# Minibinder variants against an archaeal ASCH domain-containing protein

The target is an ASCH domain-containing protein from miscellaneous Crenarchaeota group-15 archaeon DG-45.

Target sequence: MGLIFKKEHIELVLLGVKTQTRRRHKHRLKAGRIYDVKTSWTHRTGHKILITKVYTQRLRDITPEEAAKEGNYTIGEFVYVWMRINGEWNPNEFVVVYEFKVVTQPAHPVRLKGFLW

Starting binder: QSEELDNLIDMFEPLFKYVMKKVKGNKKLSKELKKVKKQYAKLLKKKEKGEATDEDVEELMEKAFDVGEAN

Co-folded model of the target and the binder:
């Protein structure tokens, strides 16, 4: 089980730049659990994310800080990208927000004993 | 004036700035975006009179988006 991301967003997820995603459809992901980063319903990248928070939000209530978490966007860039992906901007609709961290190894390989040292 | 209208106006301005950067260097699209900017100035005057609607702002957002996608 996991989240499907567009190709251009996967790189941002893996870099830790994208730490939130807004979804129109309910997913069964829960805070405190680890899930796959996927490119399609049939393709897993082998990378994983830990969901740290789940909440609902009206689209128009996105903050500059949240837009930055969506992919280092300004509010304007986020609105533009949303319109491109979803074909419209409905400011009063509610979306589910998933906040997450990438589960990755350090840049310099270190033996992981319990993950954090 | 409604709180919803103010929120939409606050979202239009960042969107417009993004599209302006996106089409920078394209004279045709930059001219189209200037027309959207003029319509926005008229919208702000309508807002001062209490005559602006959410639909007015949404239309401008769509026009700005369409200019960006034409690039």
């Amino acid at each position: 089980m996991g989240l499907i991301f567009k190709k251009e967003h996967i790189e941002l997820v893996l870099l830790g730049v994208k730490t939130q995603t807004r979804r129109r459809h309910k997913h069964r992901l829960k805070a405190g659990r680890i899930y796959d980063v996927k490119t399609s319903w049939t393709h897993r990248t082998g990378h994983k994310i830990l969901i740290t928070k789940v909440y609902t939000q009206r689209l128009r209530d996105i903050t500059p800080e949240e837009a930055a978490k969506e992919g280092n966007y300004t509010i304007g860039e986020f609105v533009y990208v949303w319109m491109r992906i979803n074909g419209e901007w409905n400011p009063n609709e509610f979306v589910v927000v998933y906040e997450f961290k990438v589960v990755t190894q350090p840049a310099h390989p270190v033996r992981l004993k319990g993950f954090l040292w | 004036q409604s709180e919803e209208l103010d929120n939409l106006i606050d979202m239009f301005e960042p969107l417009f700035k993004y599209v302006m950067k996106k089409v920078k260097g394209n004279k045709k699209l930059s001219k189209e975006l200037k027309k959207v900017k003029k319509q926005y100035a008229k919208l702000l005057k309508k807002k001062e009179k209490g005559e602006a609607t959410d639909e007015d702002v949404e239309e401008l957002m769509e026009k700005a988006f369409d200019v960006g996608e034409a690039n």

All structures and changes in binding described here are computed, not measured.

1. E69V replaces a helix 3 glutamate that packs against and hydrogen-bonds to target Y80 and forms a salt bridge with target R84. Predicted binding trails that of the starting design, which is retained. The variant has no reliably modelled pose, probably because valine cannot make the polar side-chain contacts.

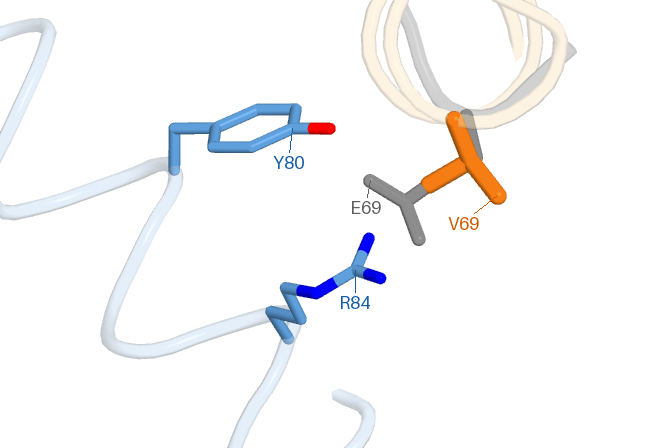
E69V beside target Y80 and R84, with the old side chain in gray, the new one in orange and target residues in blue. Throughout, dashed lines are the polar contacts of just the one model drawn; only those that persist from model to model count as bonds in the text.

2. E4D shortens a helix 1 side chain that lies against target R60 and pairs with its charge. The change is predicted to be unfavorable and is dropped. The binder's placement becomes uncertain. Aspartate keeps the charge, so the shorter reach may be the problem.

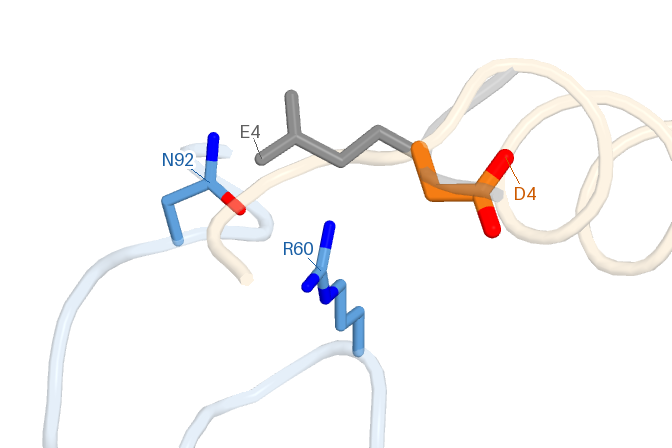
E4D overlaid on the earlier pose, with target R60 and N92.

3. L15F alters a helix 1 leucine resting on target V79 and Y80. The binder is expected to bind less tightly, so leucine stays. No dependable pose emerges, and the rigid ring may be too bulky for this hydrophobic spot.

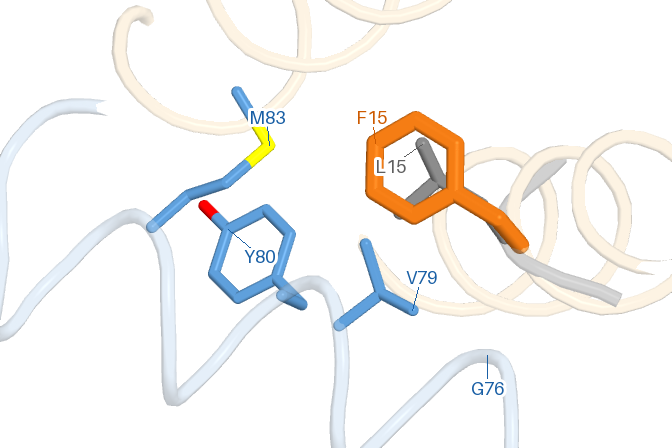
L15F with target G76, V79, Y80 and M83.

4. E3P changes a residue at the start of helix 1 that has no lasting contact with the target. The modelled interface is likely better, and this becomes the best design so far. Proline makes no steady contact either, but binder E4 gains a backbone hydrogen bond to target R60. Proline suits the first turn of a helix and may steady this end.

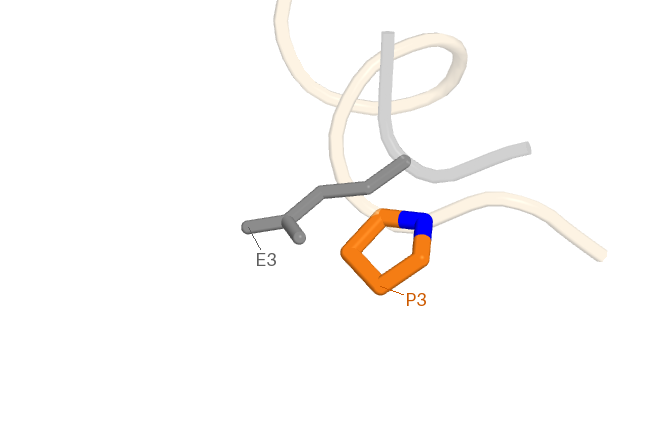
E3P, with no target residue near enough to be drawn.

5. M11R replaces a helix 1 methionine that packs against target R60 and W89. Predicted binding falls far behind that of the best design so far, and the variant is discarded. Its pose is unresolved. Arginine probably brings charge into a partly buried site, close to the like charge of target R60.

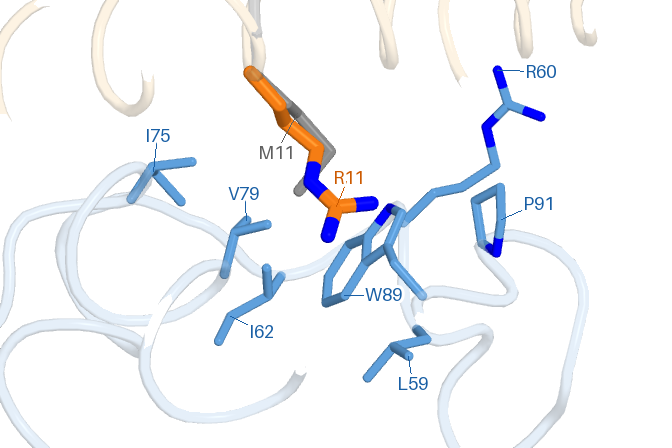
M11R overlaid on the earlier pose, with target residues including R60, V79 and W89.

6. L5E changes a helix 1 leucine that only grazes target R60. The predicted effect is strongly unfavorable, so L5 is kept. The complex cannot be modelled with confidence. Such a marginal contact does not explain the large loss, though leucine may support the binder's own fold.

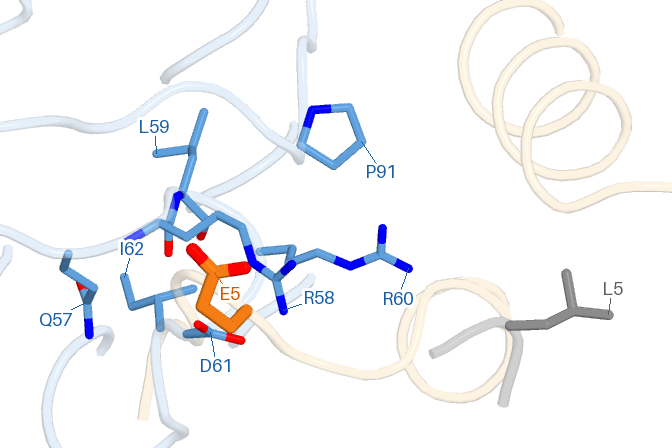
L5E overlaid on the earlier pose, with target residues including R60, D61 and P91.

7. Y18R replaces a helix 1 tyrosine lying against target E77 and Y80. The binder is expected to bind much less tightly, and the replacement is dropped. No clear pose is found. Although arginine could in principle pair with target E77, the site seems to prefer a flat aromatic surface.

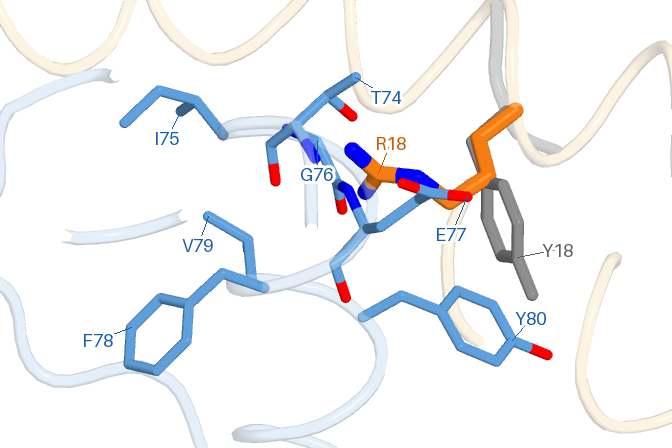
Y18R overlaid on the earlier pose, with target residues including G76, E77 and Y80.

8. L15E puts an acid in place of the binder leucine that contacts target V79 and Y80. The modelled interface is likely far worse than that of the best design so far, which stands. The pose is again uncertain, probably because burying a charge here is costly. Together with L15F, this suggests that both size and nonpolar character matter.

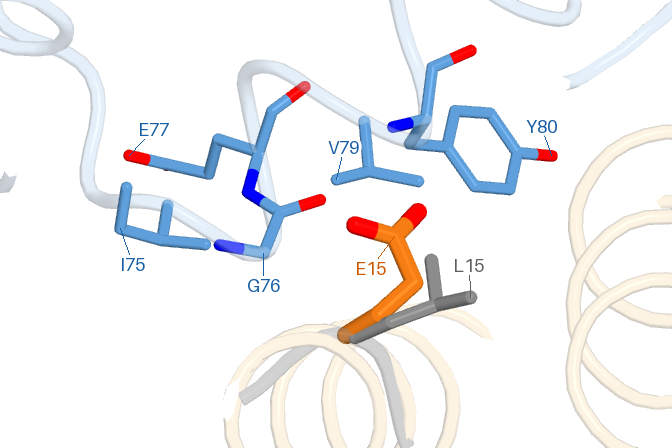
L15E overlaid on the earlier pose, with target residues including V79 and Y80.

9. Y18F removes the hydroxyl from the binder ring that sits on target E77 and Y80. Predicted binding surpasses that of the best design so far, and F18 is carried forward. The ring keeps both contacts and adds target G76, although binder E4 loses its backbone hydrogen bond to target R60. The less polar ring may settle more closely over the glycine, which leaves the helix surface open.

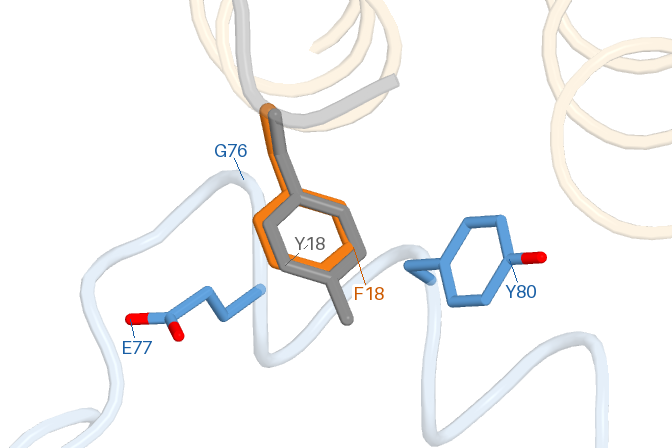
Y18F with target G76, E77 and Y80.

10. K22Y replaces a helix 1 lysine that packs against target Y80 and sits near the like charge of target R84. The change is predicted to be highly unfavorable, so lysine remains. The variant lacks a trustworthy pose. Any relief from repulsion is perhaps outweighed by the difficulty of fitting a ring where a slim, flexible chain lay.

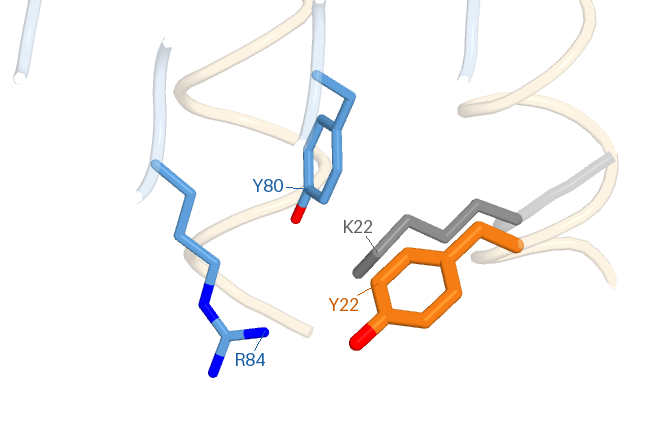
K22Y with target Y80 and R84.

11. M61K changes a helix 3 methionine that rests on target W89. The binder is expected to bind far less tightly, and M61 is retained. Its position on the target becomes unclear. Lysine is similarly long and flexible, so its charged tip probably suits this nonpolar patch poorly.

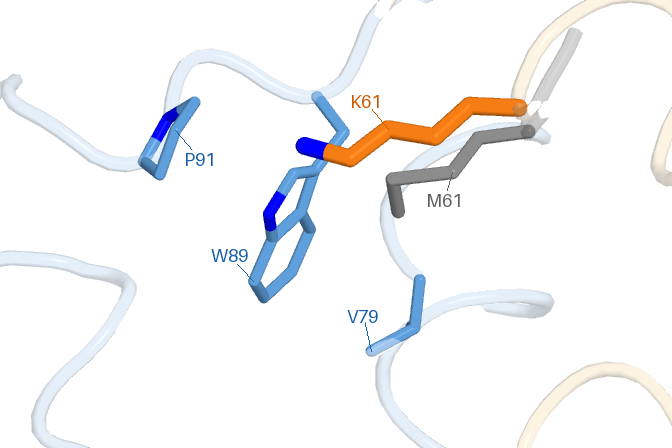
M61K overlaid on the earlier pose, with target V79, W89 and P91.

12. E58Q neutralizes a helix 3 glutamate that has no persistent target contact. The modelled interface is likely better, making this the best design so far. Glutamine lightly touches target W89, N90 and P91, and binder M11 gains packing against target V79. A neutral amide may approach this loop more easily than an acid, since it can donate a hydrogen bond to backbone carbonyls.

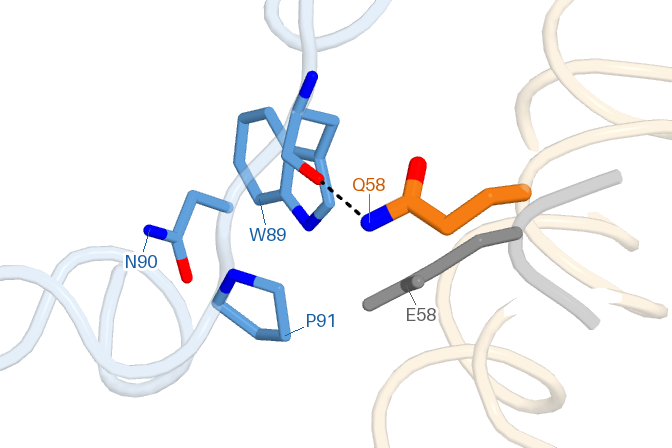
E58Q with target W89, N90 and P91.

13. Q58Y replaces the new glutamine, which brushes the target loop from W89 to P91. Predicted binding trails that of the best design so far, so Q58 stays. Tyrosine packs against target P91 but no longer touches W89 or N90. A smaller, flexible amide appears to fit the loop better.

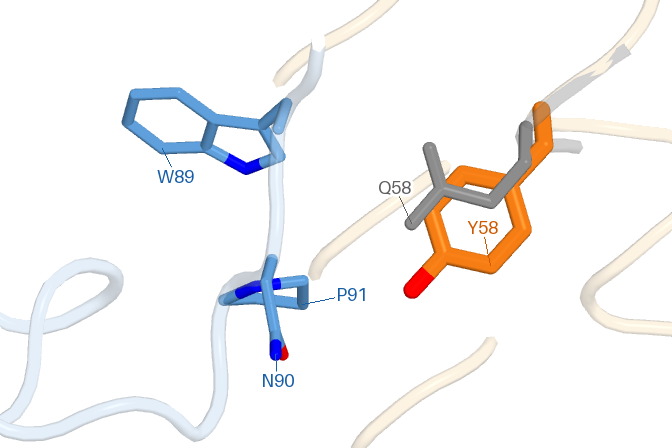
Q58Y with target W89, N90 and P91.

14. M61F alters the binder methionine that now contacts target M83 and W89. The predicted effect is unfavorable, and the variant is set aside. Phenylalanine keeps both contacts and reaches target V79. However, binder M11 loses V79, binder E4 stops packing against target N92, and binder N7 loses a hydrogen bond to the backbone of target R60. The ring may be nudging helix 1 out of place.

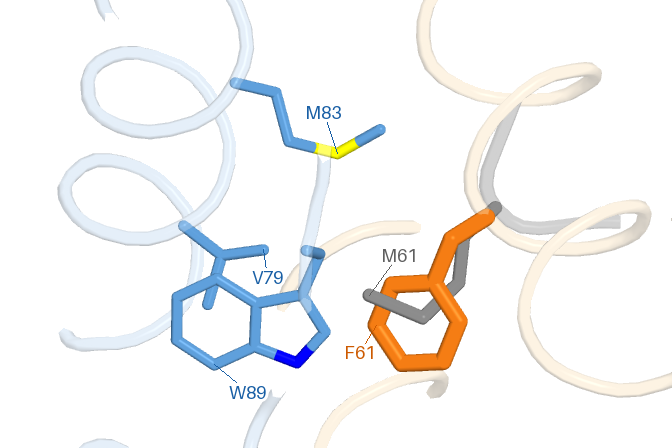
M61F with target V79, M83 and W89.

15. F65V shrinks a helix 3 residue that packs against target Y80, M83 and R84. The binder is expected to bind more tightly, and V65 is carried forward. Valine retains Y80 and M83, binder L8 gains target W89, and binder E69 packs against target R84 but loses their salt bridge. Binder N7 loses its hydrogen bond to the backbone of target R60, and binder K22 is no longer near R84. Less bulk may let the helices seat better.

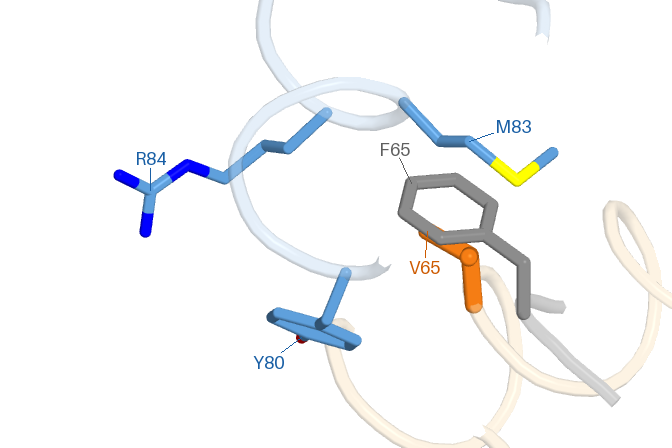
F65V with target Y80, M83 and R84.

16. L8Q replaces a helix 1 leucine nestled against target W89 and P91. The modelled interface is likely much worse, so leucine is kept. Glutamine holds only P91. Binder E62 gains contact with target M83, but the hydrogen bonds from binder E4 to target N92 and from binder N7 to target W89 disappear. Nonpolar packing here probably positions those neighbors.

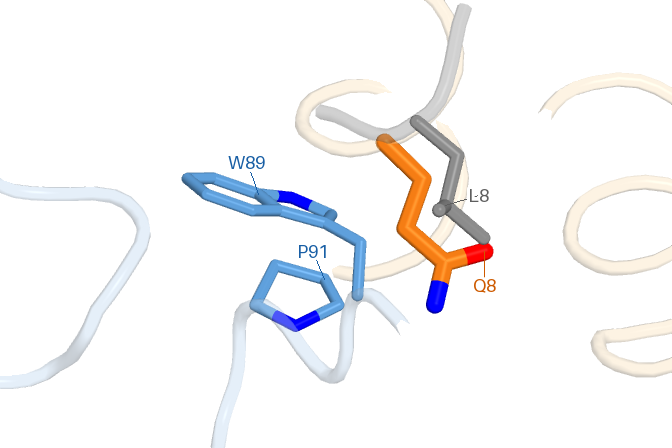
L8Q with target W89 and P91.

17. P14L changes a proline within helix 1 that makes only slight contact with target I75 and G76. Predicted binding surpasses that of the best design so far, and L14 is adopted. Leucine packs against target I75. It probably supplies more hydrophobic surface, and removing a mid-helix proline may also make the helix more regular.

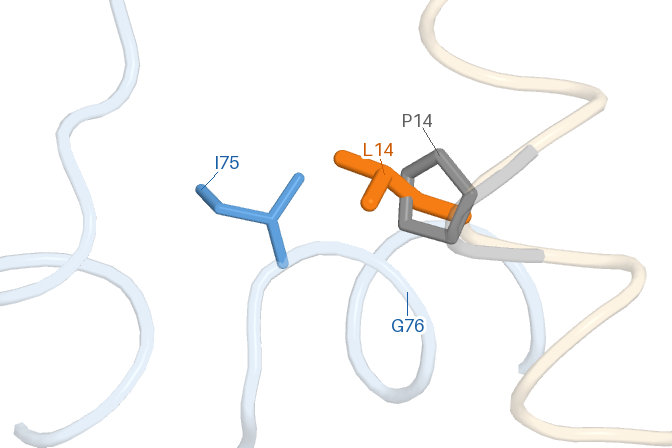
P14L with target I75 and G76.

18. M61E puts an acid in place of the binder methionine lying against target M83 and W89. The change is predicted to be strongly unfavorable and is dropped. No reliable pose is obtained. As with lysine, the likely cause is a charge placed against a hydrophobic surface.

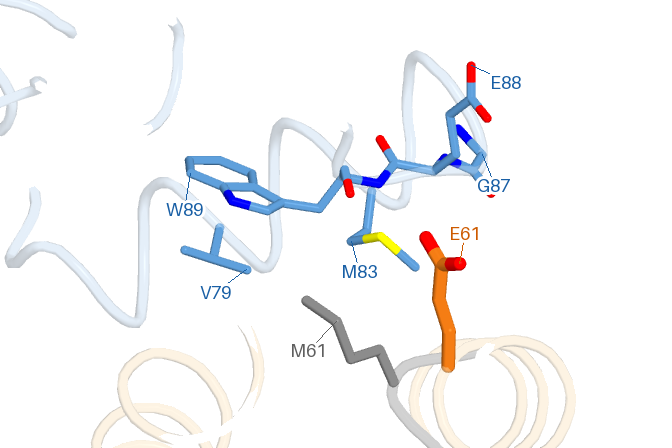
M61E overlaid on the earlier pose, with target residues including M83, E88 and W89.

The best design overall is the variant from paragraph 17, which carries E3P/P14L/Y18F/E58Q/F65V. It is predicted to bind far better than the starting design, and its interface is modelled with confidence.

Final binder: QSPELDNLIDMFELLFKFVMKKVKGNKKLSKELKKVKKQYAKLLKKKEKGEATDEDVQELMEKAVDVGEAN

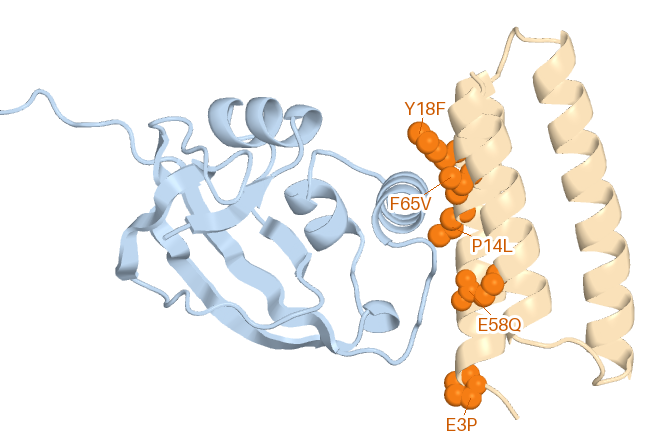
The final complex, with the target in pale blue, the binder in pale orange and side chains that differ from the start as orange spheres.

The predictions favor a binder that covers the target's helical face from I75 to R84, and the adjoining loop at W89 and P91, with closely fitted nonpolar side chains. On binder helix 1, L8 and M11 cover target W89, L14 meets I75, L15 rests on V79 and Y80, and F18 lies over G76, E77 and Y80. On helix 3, a flexible methionine at 61 and a small valine at 65 share target M83.

Polar groups are favored around the edge. In the final model, binder E4 hydrogen-bonds to target N92, N7 to W89, and the neutral Q58 to the backbone of W89. Binder E69 hydrogen-bonds to target Y80 and again forms its salt bridge with R84, while K22 lies along Y80. Proline is favored at binder position 3, but leucine is preferred to it at 14.

The predictions argue against the charges tried at binder positions 5, 11, 15, 18 and 61, a polar amide at 8, and shorter replacements for E4 and E69. They also disfavor the aromatic rings tried at 15, 22, 58, 61 and 65, even where a ring touches more of the target.